Side-chain changes in an antibody Fv against a glutaredoxin-related protein

The target is a glutaredoxin-related protein from Pasteurellaceae.

Target sequence: MKPIVYFAPWCPDTAPFFAELERLHADVEKVDMVGNPAGLKAFLKLRDNHPAFESVKQNGYIGIPALLLDNGDVVLDKDQLAAIFNK

Starting Fv, numbered sequentially along each chain (H: marks heavy-chain residues, L: light-chain residues, and target residues have no prefix): VH: EVQLVESGAEVKKPGSSVKVSCKASGDTSNIDIYSWVRQAPGQGLEWMGGISQLFREANYAQKFQGRVTITADESTSTAYMELSSLRSEDTAVYYCARVSLFDLDDGDTTIAMDVWGQGTTVTVSS VL: QSALTQPASVSGSLGQSVTISCTGSSSDGRGFRYLSWYQQHPGKAPNLMIYDTNRASGVSNRFSGSKSGNTASLTISGLQAEDEADYYCSSFTNILSGVFGGGTKLTVL

The predicted pose of the binder on its target:
């Protein structure tokens, strides 16, 4: 399965996160949650049940962009993307 | 169960501003999306704008762009709609409504305004 | 925003059925997106009746919704006096962008 990145276009972290994905040539499915209610619902289910979101929820953050890898891992920090997609 | 309670009726002079509050109580989920809808006397419903508390983002119908500001206070579960440069044609009942996600039988998802405030009458007269 | 066209009024007799139409005029030809129907009695807030084609919780099975192409319909069977109200269709293009039809006044004869 292709990794999925959940995002909102106006979030200030969206552009830098996508710039890093582009630099790494990462092939991901992009889900704009504002225009896609099913995508929003899927993200909220992920956020409610995945331990990667515990810290952001405790600190009052949304946790987007969020990259869901096909192994079920979630990446919230763009500085971790190179380790995943570099060869 | 969510209930929406709006602030009381207001009488305003032309050129002034009004700020209507909408307090949510009961089960307030983390997907709180609210719309503001108005209805002039004898007229239909008119969508003014909405806000997502999750994304802290608002959007407005083109007709109201530049005159309306929609905000929210997460700590009090309260949304606000402020309309400036009031005119007599802004006399209306102002509703807040919660927008919710709904599952469809085919596994898809839709949205609708499922909970409504009681309405706030704003009268603009000299 | 897309325009939604409804008839200004419809009427029916007690026990009969009526259908209220809602027609979208999307410039990109995509049809309706995130459709819903609302009932409003005089002096009251609107109530959600139908989301897409499904009844909202607590809504009588006398109310049904359907959709084909660019037209949606609300059908009310077994008309009762309390069904006399205004009915609105609504569409969202995304979670923060909605529109209403002009509304239809239902008169029960």
């Amino acid at each position: 399965m292709k990794p999925i990145v959940y995002f909102a276009p106006w979030c200030p972290d969206t552009a830098p996160f996508f710039a890093e994905l582009e630099r790494l040539h990462a092939d991901v499915e992009k889900v704009d949650m504002v225009g896609n209610p099913a995508g929003l619902k899927a993200f909220l289910k992920l956020r409610d049940n995945h331990p990667a979101f515990e810290s952001v929820k405790q600190n009052g953050y949304i946790g987007i962009p969020a990259l869901l890898l096909d192994n079920g891992d979630v990446v919230l920090d763009k500085d971790q993307l190179a380790a995943i997609f570099n060869k | 169960e969510v209930q929406l309670v709006e602030s009381g009726a207001e009488v305003k002079k032309p050129g002034s501003s009004v700020k209507v509050s909408c307090k949510a109580s009961g089960d307030t989920s983390n997907i709180d999306i609210y719309s503001w809808v108005r209805q002039a006397p004898g007229q239909g419903l008119e969508w003014m704008g909405g806000i997502s508390q999750l994304f802290r983002e608002a959007n407005y119908a083109q007709k109201f762009q530049g005159r309306v500001t929609i905000t929210a206070d997460e700590s009090t579960s309260t949304a606000y709609m402020e309309l400036s440069s009031l005119r007599s044609e802004d006399t209306a009942v102002y509703y807040c409504a919660r927008v919710s996600l709904f599952d469809l039988d085919d596994g898809d998802t839709t949205i609708a305004m499922d909970v409504w405030g009681q309405g706030t009458t704003v009268t603009v007269s000299s | 925003q897309s325009a939604l066209t409804q008839p200004a009024s419809v009427s029916g007799s007690l026990g009969q059925s009526v259908t209220i139409s809602c027609t979208g005029s999307s410039s990109d030809g995509r049809g309706f997106r995130y459709l819903s129907w609302y009932q409003q009695h005089p002096g009251k807030a609107p109530n959600l009746m139908i989301y897409d084609t499904n009844r909202a919780s607590g809504v009588s099975n006398r109310f049904s919704g359907s959709k084909s192409g660019n037209t949606a319909s609300l059908t009310i069977s077994g008309l009762q006096a309390e069904d006399e109200a205004d009915y609105y269709c609504s569409s969202f293009t995304n979670i923060l962008s909605g529109v209403f039809g002009g509304g239809t006044k239902l008169t029960v004869l």

Every structure described here, and every gain, loss or tie in binding, is computed rather than measured.

1. After H:Phe55 to Tyr, the binder is predicted to hold the target far more loosely than the parent sequence does. In CDR-H2, the phenylalanine sits among the target's Ala8, Trp10, Met33, Leu40 and Ile64. The tyrosine variant cannot be placed reliably, but this nonpolar pocket plausibly offers a hydroxyl little in exchange for the water it must shed.

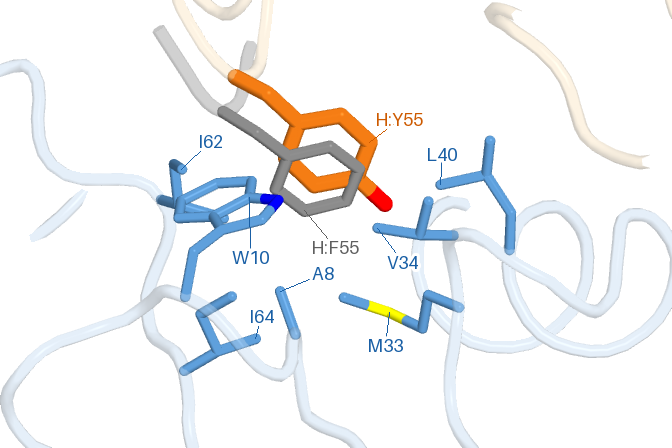
H:Phe55 to Tyr near Trp10, Met33, Leu40 and Ile64, with the old side chain gray, the new one orange and target residues blue. Only one of the repeated predictions is pictured each time, with dashes for its possible hydrogen bonds; the discussion ignores those that don't recur across predictions.

2. Against the parent sequence, the variant combining H:Ile31 to Tyr and H:Ile111 to Leu wins on predicted affinity. In CDR-H1, isoleucine touches only Leu44, on a target helix. Tyrosine keeps that contact, lies against Asp48 and hydrogen-bonds to Arg47 and Asp48. In CDR-H3, either residue at H:111 rests on Pro37. This comparison alone cannot divide the credit, and both changes enter the parent sequence.

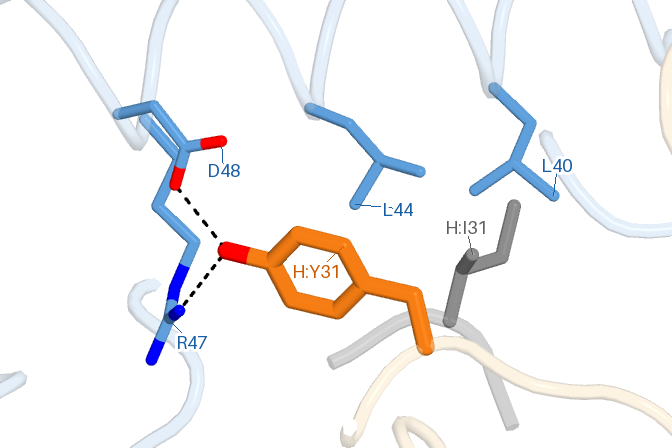
H:Ile31 to Tyr beside the target's Leu40, Leu44, Arg47 and Asp48.

3. Relative to the parent sequence, L:Asn94 to Thr is expected to bind about the same. This CDR-L3 asparagine touches Val34 in a target loop. Threonine touches Gly35 as well, while H:Phe55 loses contact with Ala8. Another small polar residue seems acceptable here, but asparagine stays.

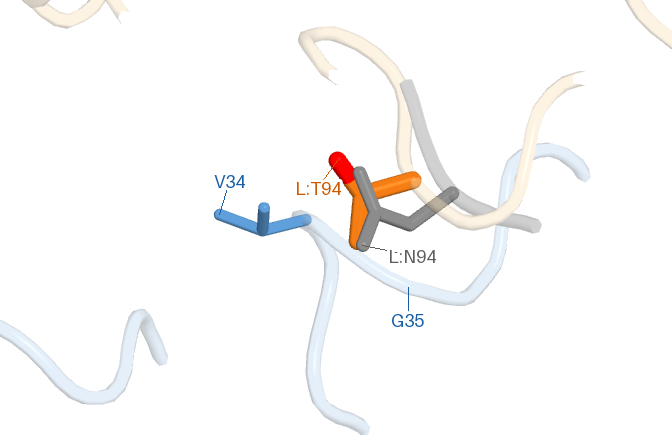
L:Asn94 to Thr next to the target's Val34 and Gly35.

4. Once H:Leu101 to Tyr is introduced, the modelled interaction weakens greatly. The CDR-H3 leucine lies across Pro37, Leu40 and Lys41. Tyrosine keeps the first two but loses Lys41, and a new contact between H:Leu54 and Leu44 does not compensate. A long, flat ring probably fits this helical surface less well than leucine, which is retained.

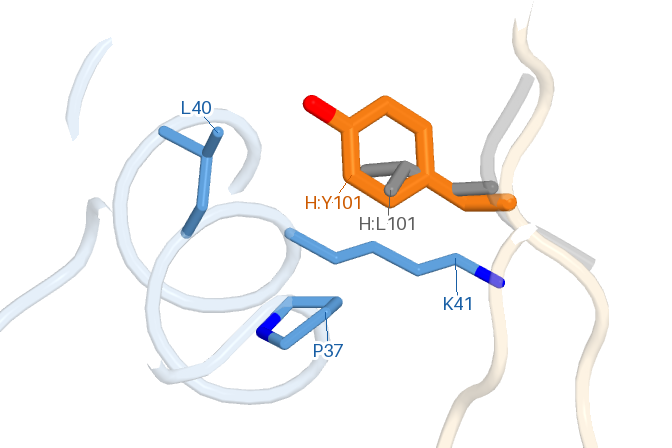
H:Leu101 to Tyr with the target's Pro37, Leu40 and Lys41.

5. H:Leu54 to Ile and H:Phe55 to Pro, placed together in the parent sequence, shift predicted binding sharply for the worse. H:54 moves from Ile62 to Phe43, Leu44 and Arg47. Proline keeps Trp10 and Met33 and adds Val34, but gives up Ala8, Leu40, Ile62 and Ile64. It may underfill the pocket and reshape the loop, although the two effects cannot be separated. Neither change is kept.

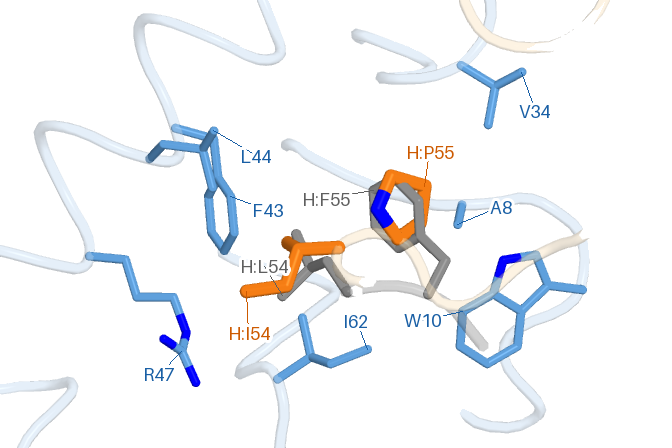
H:Leu54 to Ile and H:Phe55 to Pro, with target residues including Trp10, Phe43, Leu44, Arg47 and Ile62.

6. After H:Leu111 to Ile, the binder is predicted to hold on about as tightly as the parent sequence does. Both isomers cover Pro37. Since this undoes half of variant 2 at no evident cost, that earlier gain can be assigned to H:Tyr31. Leucine remains in place.

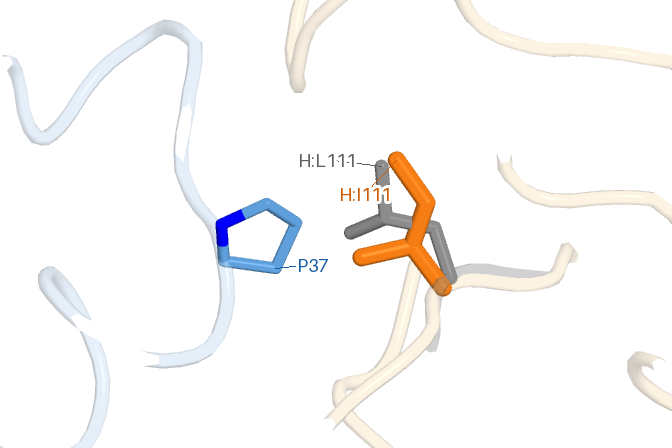
H:Leu111 to Ile beside the target's Pro37.

7. Against the parent sequence, the variant with H:Tyr31 to Asp and H:Thr109 to Arg loses heavily on computed affinity. No dependable bound structure emerges, so the new contacts are unknown. Aspartate removes the tyrosine that bonds to Arg47 and Asp48, and might repel Asp48. In CDR-H3, a long, charged arginine replaces the compact threonine that meets Pro37 and Ala38. Either could be responsible, and both are dropped.

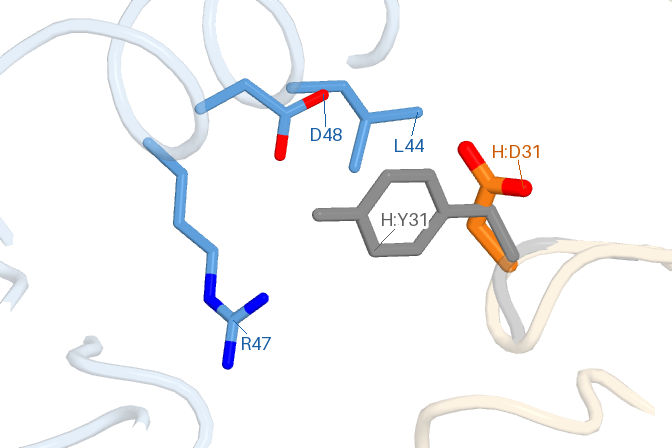
H:Tyr31 to Asp, laid onto the parent's pose, with the target's Leu44, Arg47 and Asp48.

8. Relative to the parent sequence, L:Asn94 to Leu is predicted to bind far worse. Asparagine lies against Val34, whereas the leucine variant's position on the target is uncertain. Given that threonine is tolerated, the site may need a small or polar side chain despite its hydrophobic neighbour. Asparagine is kept.

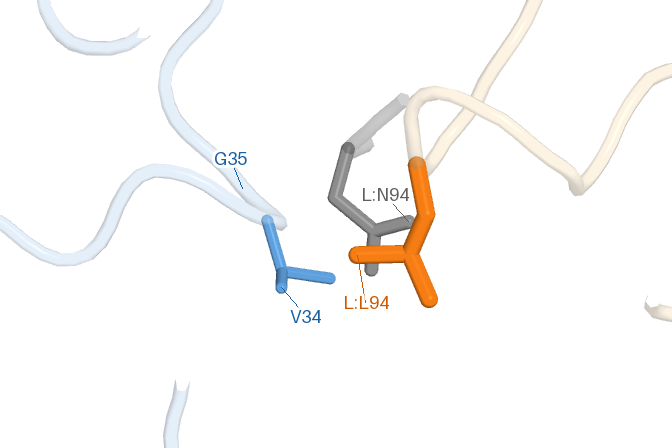
L:Asn94 to Leu with the target's Val34 and Gly35.

9. Once H:Leu54 to Met and L:Ile95 to Trp are introduced, the computed interaction weakens severely. In the parent, H:Leu54 touches Ile62, while L:Ile95 of CDR-L3 nestles against Val34 and Leu40 and shares a backbone-to-backbone hydrogen bond with Val34. The variant yields no trustworthy arrangement. A bulky indole could obstruct that close backbone approach, but methionine may also contribute. Both changes are discarded.

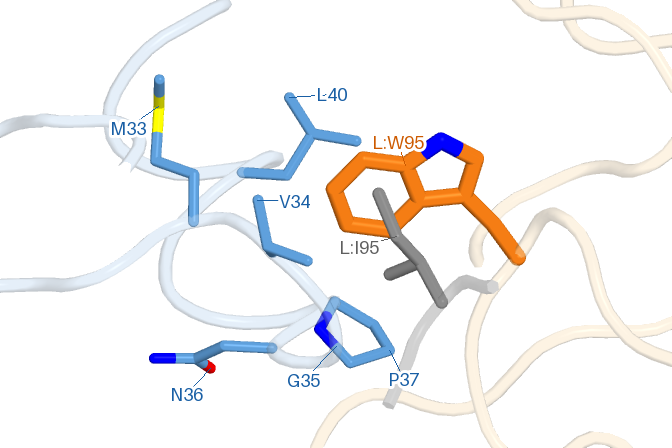
L:Ile95 to Trp beside the target's Met33 to Pro37 stretch and Leu40.

10. H:Phe55 to Ile and H:Arg56 to Tyr, when placed in the parent sequence, shift modelled binding very unfavorably. Of the whole pocket, isoleucine reaches only Trp10. Arginine at H:56 merely grazes Gly60, and tyrosine finds no lasting partner. H:Asp103 and H:Thr109 gain packing against Lys41, to no net benefit. The vacated pocket is the likelier cause, though it is not isolated, and neither change is kept.

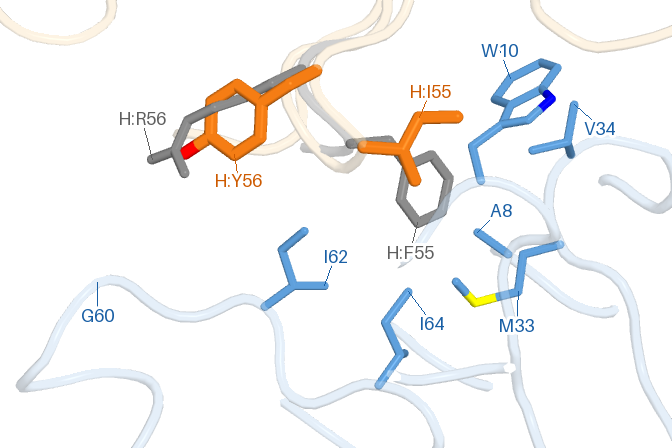
H:Phe55 to Ile and H:Arg56 to Tyr, with target residues including Trp10, Met33, Gly60 and Ile64.

11. After H:Asn30 to Ser, the binder is predicted to grip the target more tightly than the parent sequence does. This CDR-H1 asparagine hydrogen-bonds to Asp48 in the starting design, but has no consistent contact in the current parent, and serine has none either. Elsewhere, H:Asp103 gains packing against Lys41. The local contacts do not explain the gain, which may be indirect. Serine is carried forward.

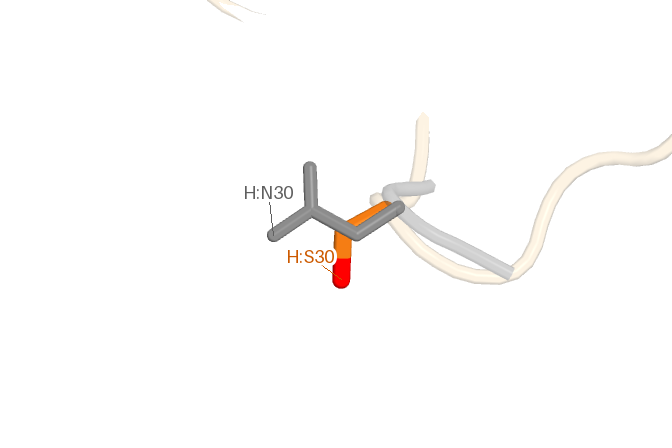
H:Asn30 to Ser, with no target residue near enough to be drawn.

12. Against the updated parent sequence, the H:Phe55 to Tyr variant loses by a wide margin on predicted affinity. The ring still meets Trp10, Met33, Ile62 and Ile64 but no longer Leu40, and H:Asp103 loses its packing against Lys41. The agreement with variant 1 supports the inference that this pocket accommodates a hydroxyl poorly. Phenylalanine stays.

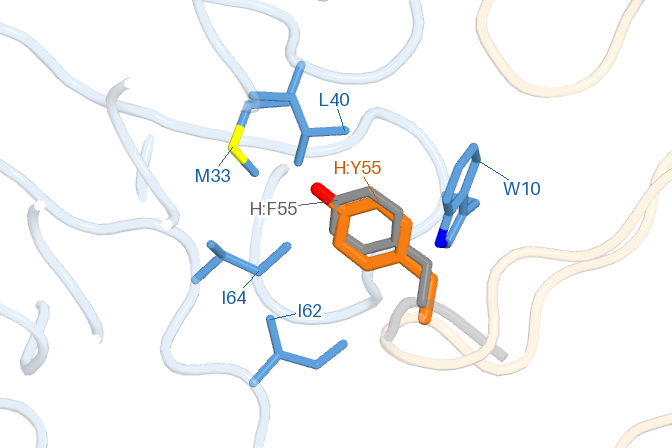
H:Phe55 to Tyr among the target's Trp10, Met33, Leu40, Ile62 and Ile64.

13. Relative to the parent sequence, H:Tyr31 to Thr is expected to bind worse. Threonine preserves the Leu44 contact but none of those with Arg47 or Asp48. It too carries a hydroxyl, but apparently on too short a side chain to reach the charged pair. The change is not kept.

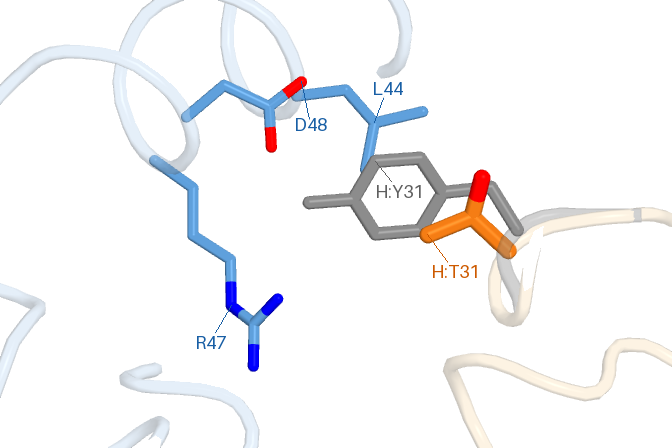
H:Tyr31 to Thr with the target's Leu44, Arg47 and Asp48.

14. Once H:Tyr31 to Glu is introduced, the predicted interaction weakens. Glutamate still touches Leu44, but the hydrogen bonds disappear and its carboxylate sits close to that of Asp48. Repulsion may add to the cost, so the nearby Arg47 is no guarantee that an acid will suit. Tyrosine remains.

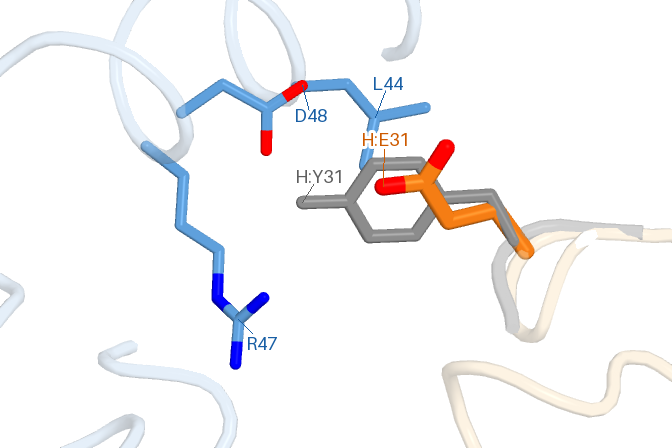
H:Tyr31 to Glu near the target's Leu44, Arg47 and Asp48.

15. H:Phe102 to Met, when placed in the parent sequence, shifts computed binding favorably. Neither residue at this CDR-H3 position stays in contact with the target. Elsewhere, H:Arg56 gains a hydrogen bond to the Gly60 backbone and L:Tyr34 gains one to the Gly35 backbone, while packing is lost between H:Phe55 and Ile62 and between H:Asp103 and Lys41. The flexible methionine may let the loops settle differently, and it joins the parent sequence.

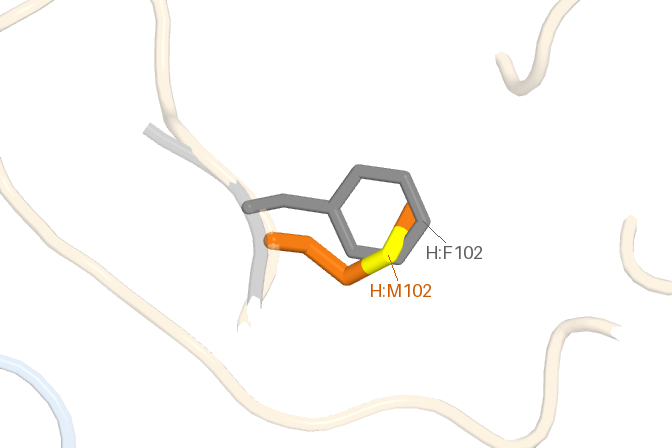
H:Phe102 to Met, with no target residue close enough to appear.

16. After H:Tyr31 to Leu, the binder is predicted to hold the target more loosely than the parent sequence does. Leucine covers Leu44, but its side chain cannot hydrogen-bond to Arg47 or Asp48. H:Phe55 regains Ile62 without making up the difference. Hydrophobic contact alone seems insufficient at H:31, and tyrosine is retained.

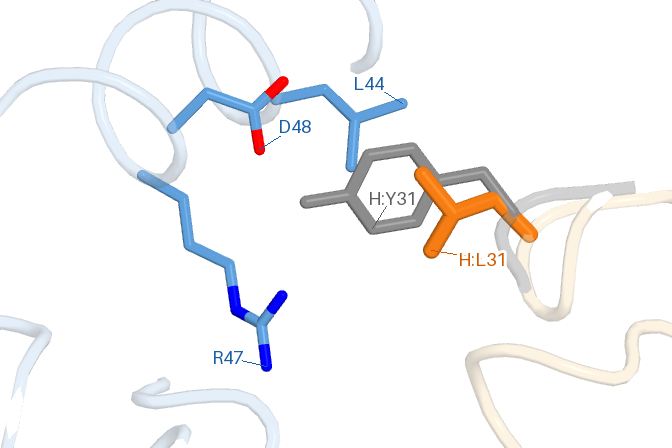
H:Tyr31 to Leu beside the target's Leu44, Arg47 and Asp48.

17. Against the parent sequence, the variant with H:Leu54 to Ile and L:Ile95 to Leu loses badly on modelled affinity. H:54 still touches Ile62. L:95 keeps its packing and backbone hydrogen bond with Val34 but loses Leu40. Moving a methyl branch may be enough to spoil a close fit, although neither change is tested alone. Both are dropped.

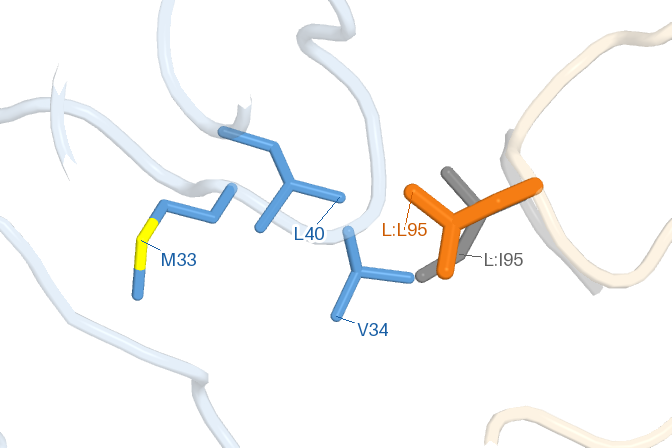
L:Ile95 to Leu with the target's Met33, Val34 and Leu40.

The best design overall is variant 15, predicted to bind far better than the start. It carries H:Asn30 to Ser, H:Ile31 to Tyr, H:Phe102 to Met and the apparently neutral H:Ile111 to Leu.

Final sequence: VH: EVQLVESGAEVKKPGSSVKVSCKASGDTSSYDIYSWVRQAPGQGLEWMGGISQLFREANYAQKFQGRVTITADESTSTAYMELSSLRSEDTAVYYCARVSLMDLDDGDTTLAMDVWGQGTTVTVSS VL: QSALTQPASVSGSLGQSVTISCTGSSSDGRGFRYLSWYQQHPGKAPNLMIYDTNRASGVSNRFSGSKSGNTASLTISGLQAEDEADYYCSSFTNILSGVFGGGTKLTVL

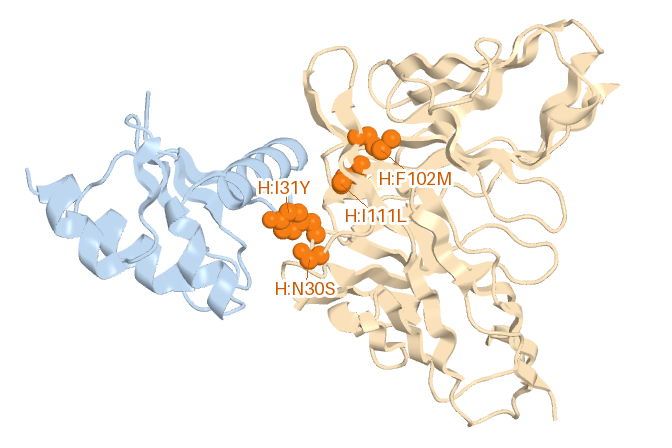
The whole final complex, with the target pale blue, the binder pale orange and the side chains that differ from the start as orange spheres.

For this target, the predictions favor two aromatic residues, each matched to its surroundings. At H:55 they favor phenylalanine, whose nonpolar ring fills the pocket around Trp10, Met33, Leu40 and Ile64. At H:31 they favor tyrosine, which covers Leu44 and extends a hydrogen-bonding group to Arg47 and Asp48.

Around Val34 to Lys41, the favored design uses compact side chains: leucine at H:101, leucine or isoleucine at H:111, and asparagine or threonine at L:94. It also keeps H:Leu54, H:Thr109 and L:Ile95, which are only varied alongside other changes, and the untested salt bridge from H:Asp103 to Lys41. Away from direct contact, serine at H:30 and methionine at H:102 are preferred.

The predictions argue against tyrosine at H:55 or H:101, leucine at L:94, and short, acidic or purely aliphatic residues at H:31. With less certainty, since the evidence comes from paired changes, they also discourage shrinking H:55 or altering the size or branching of L:95.